# A nanobody on the helical face of a PadR domain

The target is a Bacillaceae protein containing the C-terminal domain of a PadR transcription regulator. The nanobody covers a mostly helical surface formed by the two ends of the target chain, where hydrophobic side chains lie among amides and charged groups.

Target sequence: MHSSLTFFIFLQNYKQELEGRYNTYVSIEQAISNYKDNSEESLYRLFTLDYGKRTTKAAIEWCDFTLDKLSTKVD

Starting nanobody: EVQLQASGGGLVQPGGSLRLSCAASGIAVDSAIFSWYRQAPGKQREVVATILKKGNTAYQDSVEGRFTISRDMAKNTVYLQMNSLKPEDTAVYFCNALRRIGTAEWYWGQGTQVTVSS

Backbone model:
């Protein structure tokens, strides 16, 4: 079915966007940690980044699961 | 050990053609899903074409009708024929394979530069 292959390529691209987002979060987190600012503000920024990392990683895992399932169904 | 070797990039004028090759070793080209990705400077990497194990193909809208993904079982190679090239096709092109052995495994080749400029 044409729409199944279209969704497959969409998910491949969505995963690329999520990978970029995750790498950005990691880079920012590392920069904050290297600065060694122990302020309450820095701590809350790290909490927000950790949330972003975890939710983005979960979305990447969903993409992998879904691409894997689609690959067995369309092939 | 799985290795993917992309080649065939170059400098071409708008409207020209190039054929990219992805020579695979350690993996048969009909045992995995192969895709061509591209990444322009400062941009997110994106998939442009995919070929399934059974040979069905899919394309990104911006390249459909101009690009063709194919494979040669004897040479164990995946191709991307790129016709009617435009400046916006300028990017590093990468070959990727998704193989399932119990779990999904992703393999990447090195990129080959394609530059479309007058």
């Amino acid at each position: 079915m044409h729409s199944s292959l279209t969704f497959f390529i969409f998910l491949q691209n969505y995963k690329q966007e999520l990978e970029g987002r995750y790498n950005t979060y990691v880079s920012i987190e590392q920069a904050i940690s290297n600065y060694k600012d122990n302020s309450e503000e820095s701590l809350y920024r790290l909490f927000t980044l950790d949330y972003g990392k975890r939710t983005t990683k979960a979305a990447i895992e969903w993409c992998d699961f879904t691409l894997d399932k689609l690959s067995t169904k369309v092939d | 050990e799985v290795q993917l070797q992309a080649s065939g990039g170059g400098l071409v004028q708008p409207g020209g053609s190039l054929r990219l090759s992805c020579a695979a070793s350690g993996i048969a080209v009909d045992s995995a899903i192969f895709s061509w990705y591209r990444q322009a400077p400062g941009k997110q990497r994106e998939v442009v074409a995919t070929i399934l194990k059974k040979g069905n193909t899919a394309y990104q809208d911006s390249v459909e009708g101009r690009f063709t993904i194919s494979r040669d079982m004897a040479k164990n190679t995946v191709y991307l024929q790129m016709n009617s090239l435009k400046p916006e096709d300028t990017a590093v092109y990468f070959c990727n394979a998704l193989r399932r052995i119990g779990t999904a495994e992703w393999y990447w080749g090195q990129g080959t530069q394609v530059t479309v400029s007058s």

Both chains are numbered sequentially, without an antibody numbering scheme. The target's early helix presents Leu5, Phe8, Ile9, Gln12, Asn13, Gln16 and Glu17, mainly to the nanobody's framework, CDR1 and CDR2. Its last helix offers Leu67 and Asp68 to CDR3, and the chain ends in Val74 and Asp75 beside CDR2.

Every structure and every effect on binding here comes from computational prediction, not measurement. Each mutant is built on and compared with the baseline, the best design up to that point.

## K53R and K54R

These CDR2 lysines both hydrogen-bond to the target's terminal Asp75. With arginine at both positions, computed binding is essentially unchanged, and the baseline stands. Arg53 adds a salt bridge to Asp75 and Arg54 packs against it, but CDR3 loses its salt bridge to Asp68 and its contact with Leu67. The gains and losses may cancel.

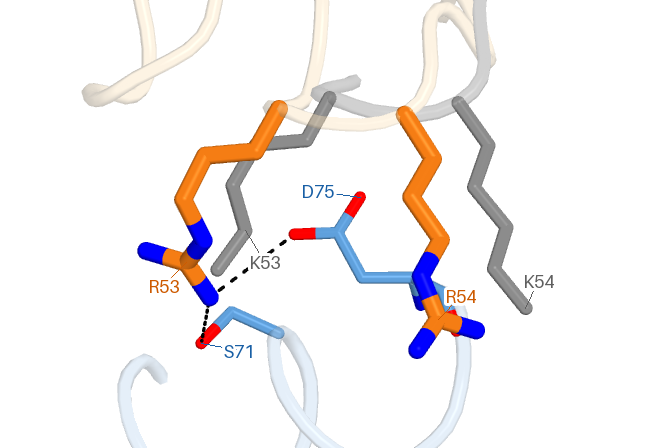
K53R and K54R near the target's Ser71 and Asp75, with old side chains gray, new ones orange and target residues blue. Only one of the repeated predictions is pictured each time, with dashes for its possible hydrogen bonds; the text counts only contacts that most of the models share.

## A58L

Ala58 in CDR2 rests against the target's Leu5. The leucine mutant is predicted to bind worse and is dropped. It has no reliable pose, so its contacts are unknown, but a spot that fits a methyl group may lack room for a branched chain.

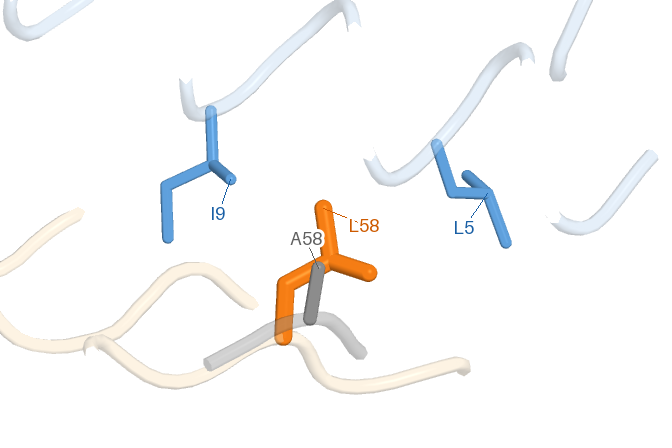
A58L beside the target's Leu5 and Ile9.

## S35F and T57A

Ser35 in CDR1 hydrogen-bonds to the target's Gln12, while Thr57 in CDR2 only grazes Leu5. The modelled interface deteriorates, and neither mutation is kept. No convincing pose emerges. Replacing a small hydroxyl with a phenyl ring is a plausible cause, though T57A may contribute.

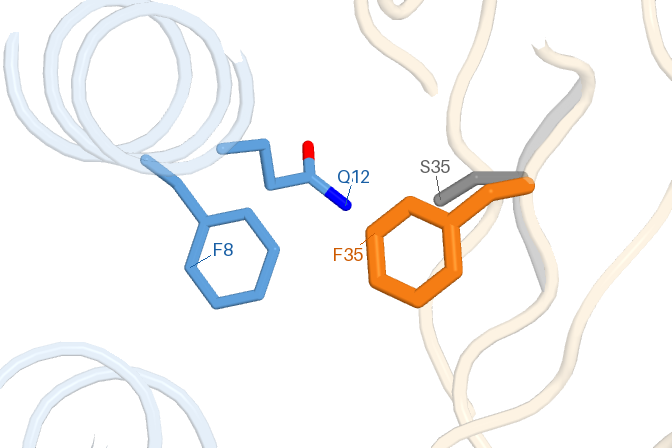
S35F overlaid on the earlier pose, with the target's Phe8 and Gln12.

## S35I

Here Ser35, the partner of the target's Gln12, changes alone. Computed binding stays about level, and serine is retained. The nanobody adopts a different pose, however, with Ile35 against the target's Thr24. The tie therefore does not show that isoleucine fits the original site.

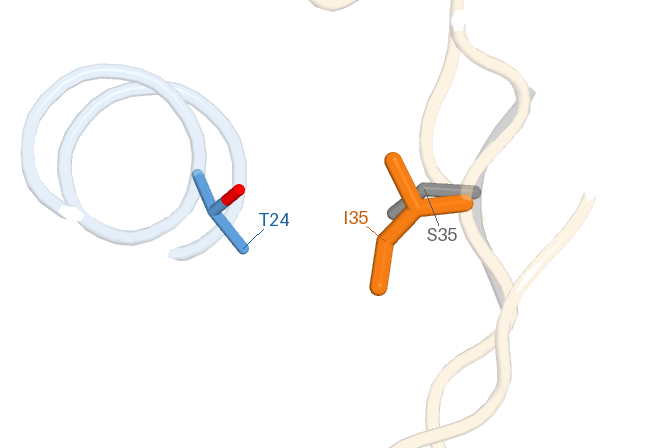
S35I and the target's Thr24, with the old nanobody overlaid on the new pose.

## W106D

Trp106 in CDR3 packs against the target's Leu67. With aspartate in its place the modelled interface improves, and this mutant becomes the baseline.

Asp106 forms a salt bridge with the target's Lys15, which apparently outweighs the nearby negative charge of Glu19. Elsewhere, the nanobody's Leu52 trades Leu5 for Phe8, Lys53 stops packing on Asp75, and Arg100 loses its salt bridge to Asp68. A charge pair seems to serve this position better than a large hydrophobic ring.

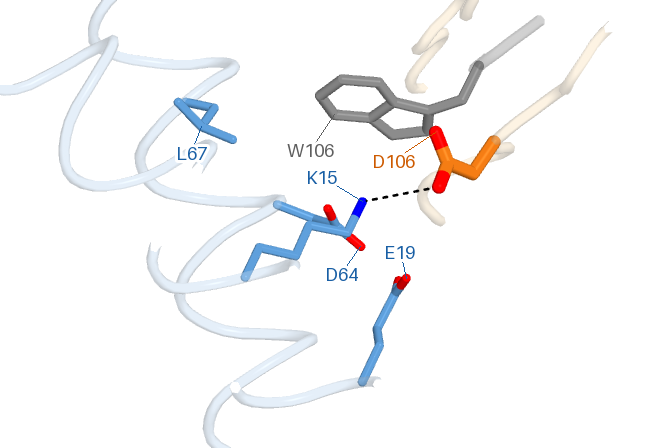
W106D among the target's Lys15, Glu19, Asp64 and Leu67.

## I101G and A104P

In CDR3, Ile101 has no consistent contact with the target, and Ala104 touches its Asp64. Computed binding goes up, and both mutations enter the baseline.

Pro104 lies against the target's Asp64, Phe65 and Asp68, while Gly101 stays clear. The nanobody's Arg100 regains its salt bridge to Asp68, and Asn56 picks up Asp75. Proline restricts a backbone and glycine permits unusual turns, so the pair may shape the loop to the helix. Their contributions cannot be separated.

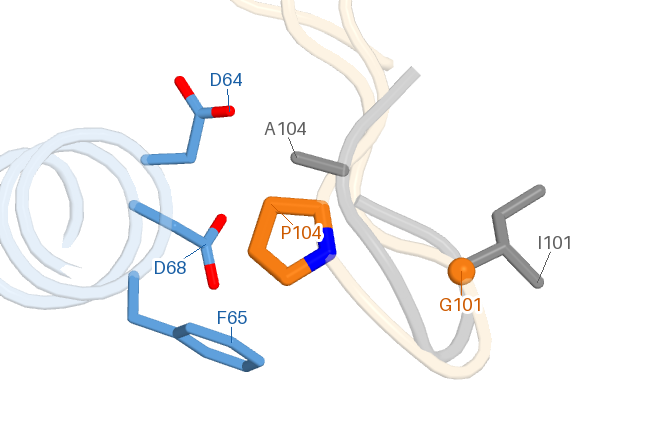
A104P and I101G with the target's Asp64, Phe65 and Asp68.

## T50M and R100H

Thr50 in CDR2 hydrogen-bonds to the target's Gln12, and Arg100 in CDR3 pairs with Asp68. This mutant is predicted to bind far worse and is discarded. Its pose is too uncertain to read. Methionine lacks the hydroxyl, and histidine is shorter than arginine and usually neutral, so two polar anchors are probably lost together.

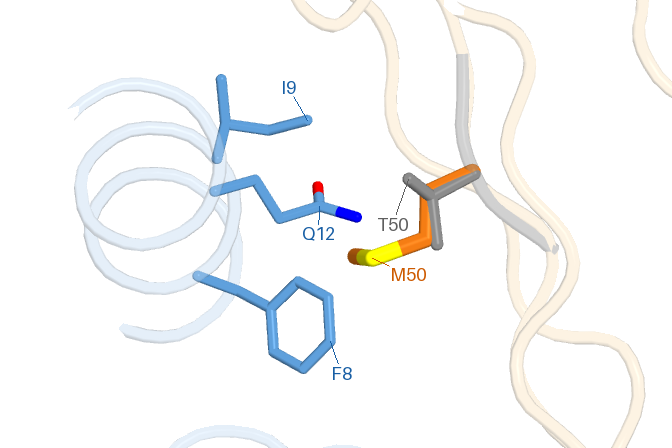
T50M overlaid on the earlier pose, near the target's Phe8, Ile9 and Gln12.

## I33T, L52V and P104T

Ile33 in CDR1 touches the target's Phe8 and Ser71, Leu52 in CDR2 covers Phe8, Val74 and Asp75, and Pro104 lies on the last helix. Computed binding goes down sharply, leaving the baseline in place.

Thr33 keeps only Phe8, Val52 touches Ser71 and Val74, and Thr104 keeps only Asp64. The nanobody's Lys53, Lys54 and Asn56 also lose hydrogen bonds to the target's tail. Thinner packing may loosen CDR2, but no single mutation can be blamed.

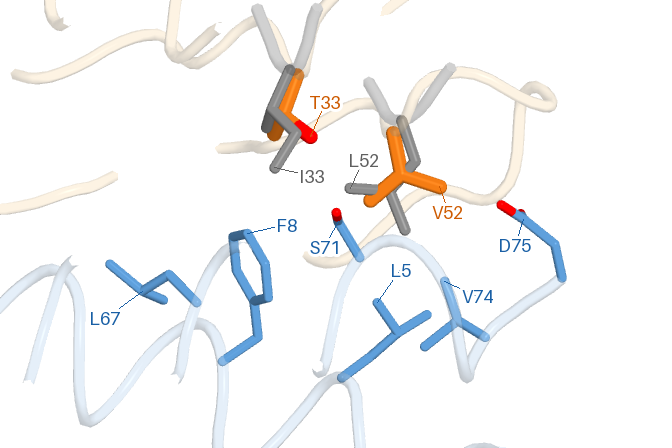
L52V and I33T with target residues including Phe8, Ser71, Val74 and Asp75.

## S35L, L52W and Y59W

Ser35 bonds to the target's Gln12, Leu52 sits against Phe8 and the tail, and Tyr59 in CDR2 brushes Ile9. The modelled interface deteriorates greatly, and all three mutations are rejected. No dependable pose is found. Every replacement is larger, so crowding is a reasonable guess, along with the loss of the serine hydroxyl.

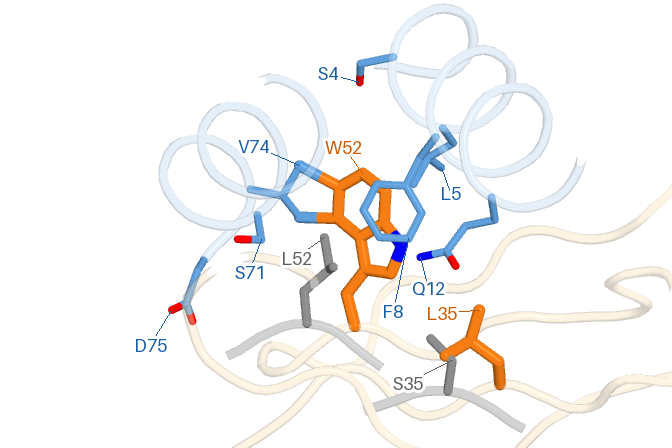
L52W and S35L with target residues including Phe8, Gln12 and Val74.

## Y59L and P104Q

Tyr59 has only its slight contact with the target's Ile9, whereas Pro104 meets Asp64, Phe65 and Asp68. The mutant is predicted to bind much worse and is set aside.

Leu59 remains marginal, Gln104 hardly reaches Asp64, and CDR2 loses three hydrogen bonds to the tail. The same bonds vanished in the mutant containing P104T. This suggests that proline helps seat the whole nanobody, although neither mutant tests it alone.

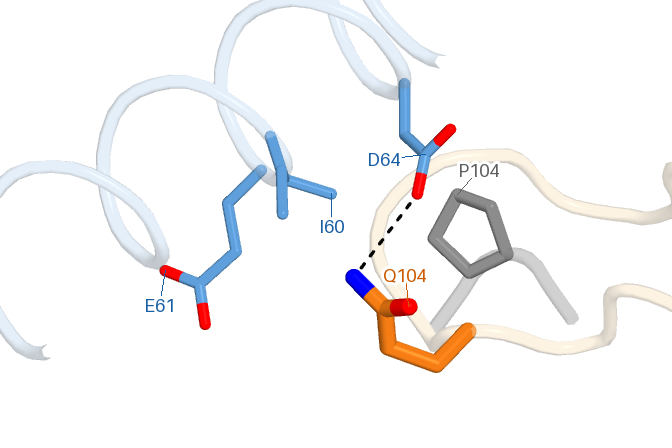
P104Q near the target's Ile60, Glu61 and Asp64, with the old nanobody overlaid on the new pose.

## K53R, N56R and L98F

In CDR2, Lys53 bonds through its backbone to the target's Asp75, and Asn56 engages Val74 and Asp75. Leu98 in CDR3 packs on Asp64 and Leu67. The combination is predicted to bind better, and all three mutations are carried forward.

Arg53 preserves the backbone bond. Arg56 gives up Asp75 but keeps the bond to Val74's backbone and reaches Leu5, while Phe98 extends its packing to Asp68. The nanobody's Thr103 loses contact with Phe65. Broader coverage by Arg56 and Phe98 is a likely explanation, but the credit belongs to the set.

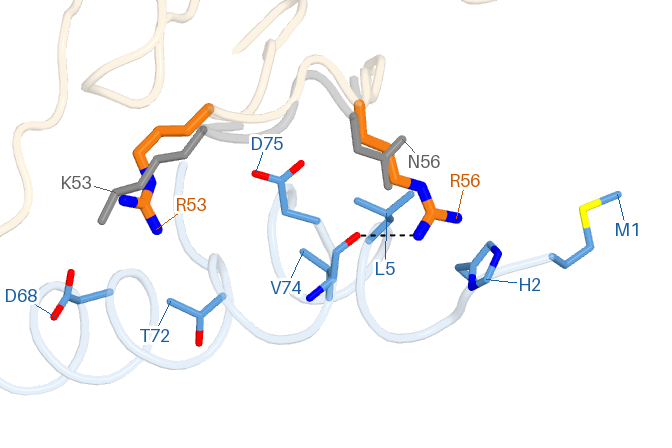
N56R and K53R with target residues including Leu5, Val74 and Asp75.

## Y59V, F98D and R100T

Tyr59 skims the target's Ile9, Phe98 covers Asp64, Leu67 and Asp68, and Arg100 makes the salt bridge to Asp68. Computed binding falls steeply, so the baseline holds.

Val59 is still peripheral, Asp98 finds no stable partner, and Thr100 scarcely touches Asp68. The nanobody's Pro104 and framework Trp108 lose their packing on Asp68 and Gln16, respectively. Removing a positive charge and adding a negative one probably suits this acidic helix poorly, particularly when the ring is lost too.

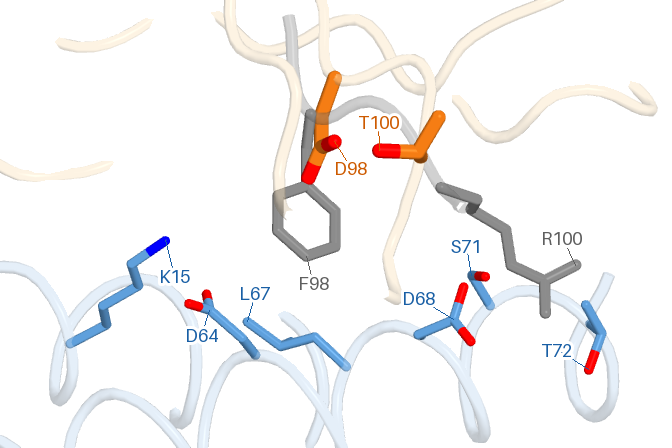
F98D and R100T with target residues including Asp64, Leu67 and Asp68.

## T103P

Thr103 in CDR3 makes no lasting contact with the target in this baseline. Proline leaves computed binding about where it was and is not adopted. Pro103 also stays off the surface, which may explain the tolerance. A new hydrogen bond from the nanobody's Arg100 to Asp68's backbone brings no clear benefit.

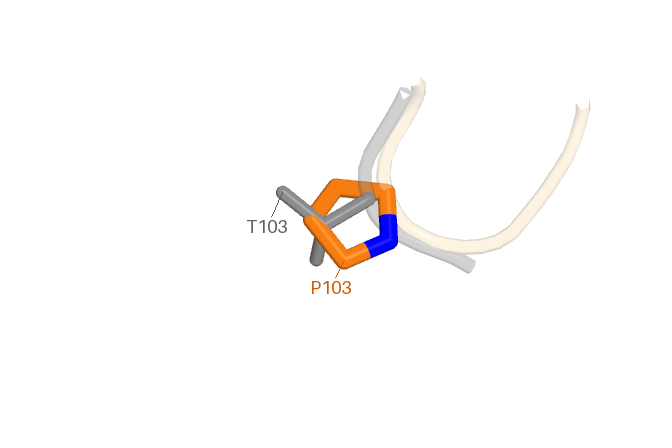
T103P, with no target residue close enough to be drawn.

## T50I, T57V and F98V

Thr50 bonds to the target's Gln12, Thr57 lightly touches Leu5, and Phe98 lies on the last helix. The modelled interface deteriorates severely, and the mutant is not kept.

Ile50 packs against Phe8 and Ile9 but cannot make the hydrogen bond. Val57 and Val98 have no regular contacts, and the nanobody's Leu52 comes off Phe8. The new hydrophobic packing appears not to repay these combined losses.

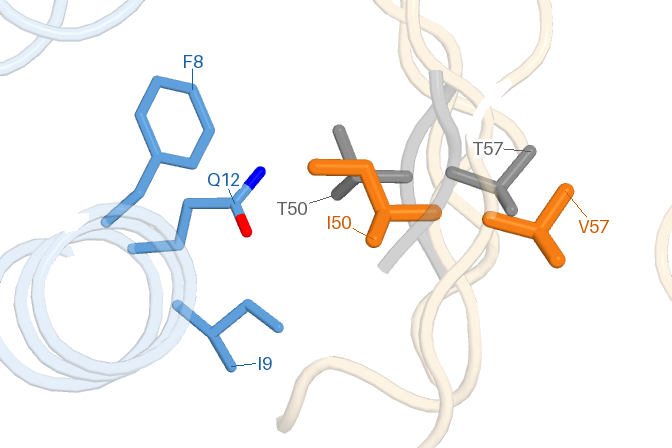
T50I and T57V with the target's Phe8, Ile9 and Gln12.

## K54N

Lys54 packs on the target's Asp75 and bonds to it through the backbone. Computed binding goes down with asparagine, so lysine stays. Asn54 still touches Asp75, but its hydrogen bond goes to Val74's backbone. Even without a direct salt bridge, a positive charge may help near this acidic chain end, consistent with the earlier tolerance of arginine.

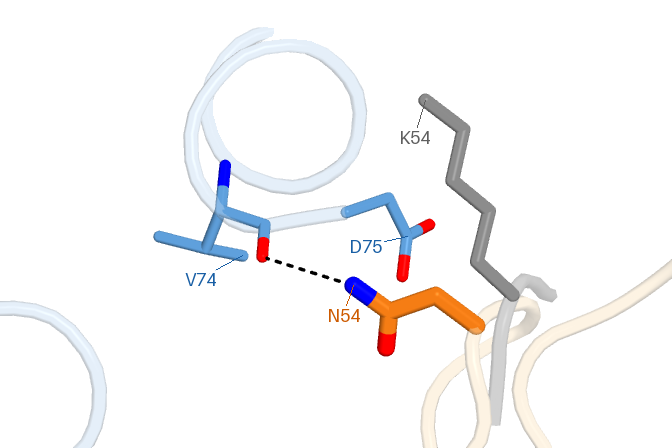
K54N beside the target's Val74 and Asp75.

## I33V

Ile33 contacts the target's Phe8 and Ser71. The valine mutant is predicted to bind about equally well, and the baseline is unchanged. Val33 keeps Phe8 and loses Ser71, while the nanobody's Arg53 and Arg100 gain hydrogen bonds to Thr72. The missing methyl group is either unimportant or compensated.

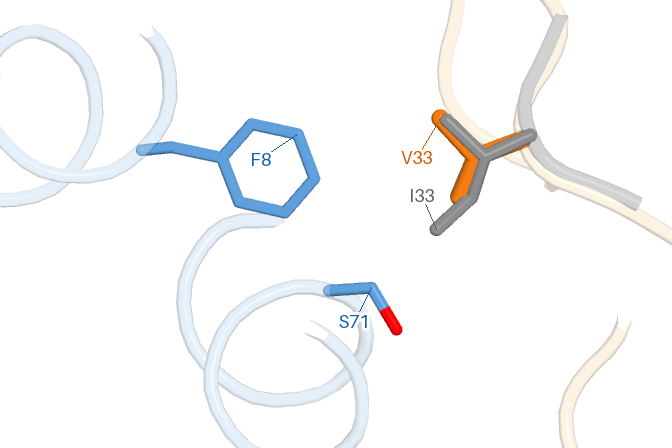
I33V with the target's Phe8 and Ser71.

## K54H, R56F and R100Y

Lys54 holds the target's Asp75, Arg56 spans Leu5 and Val74, and Arg100 pairs with Asp68. With rings at all three positions, the modelled interface deteriorates, and the mutations are dropped.

His54 still bonds to Asp75, Phe56 only packs on Val74, and Tyr100 touches Asp64 and Asp68 without a salt bridge. The nanobody's Arg53 loses its bond to Asp75, and Phe98 comes off Leu67 and Asp68. Aromatic packing seems a poor substitute for positive charge here.

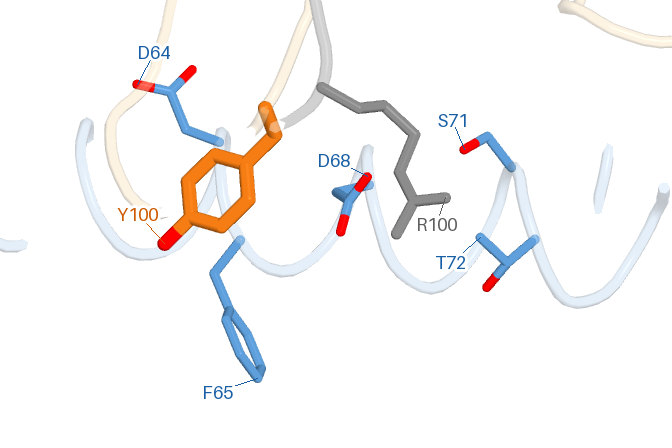
R100Y with target residues including Asp64, Phe65 and Asp68.

## What the target asks of a binder

The best design carries K53R, N56R, L98F, I101G, A104P and W106D. It has a confidently modelled interface and is predicted to bind far better than the starting nanobody.

Final nanobody: EVQLQASGGGLVQPGGSLRLSCAASGIAVDSAIFSWYRQAPGKQREVVATILRKGRTAYQDSVEGRFTISRDMAKNTVYLQMNSLKPEDTAVYFCNAFRRGGTPEDYWGQGTQVTVSS

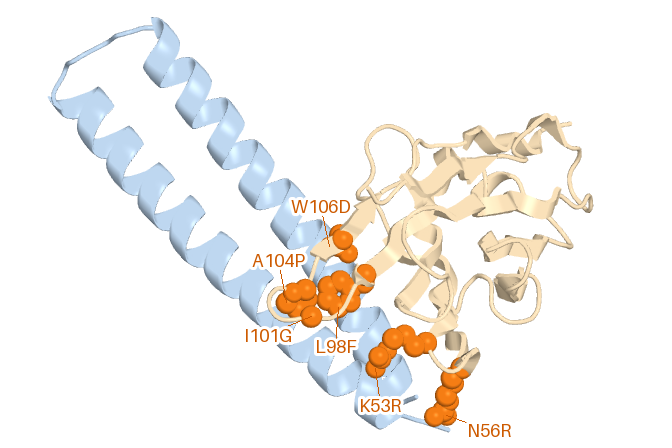
The final complex, with the target pale blue, the nanobody pale orange and the side chains that differ from the start as orange spheres.

Along the target's early helix, the predictions favor keeping the nanobody's small hydroxyl residues, Ser35 and Thr50, bonded to Gln12. Around Leu5, Phe8 and Ile9 they favor modest hydrophobic groups: isoleucine or valine at 33, leucine at 52 and alanine at 58. Framework residues Tyr37, Gln44, Arg45, Val47 and Trp108 complete this side but were never varied.

Elsewhere, the predictions favor complementary charge and a fitted loop. The nanobody's Asp106 meets Lys15, Arg100 meets Asp68, and basic residues at 53, 54 and 56 surround the target's tail. Phe98 and Pro104 lie against the last helix, with Gly101 in the loop between them. Only the preferences at 54, 58 and 106 rest on single mutations that changed computed binding; most others are inferred from combinations.

The changes to avoid, on this computed evidence, are added bulk at 35, 50, 52 or 58, a small or acidic residue at 98, replacement of Pro104, and loss of positive charge facing Asp68 and Asp75.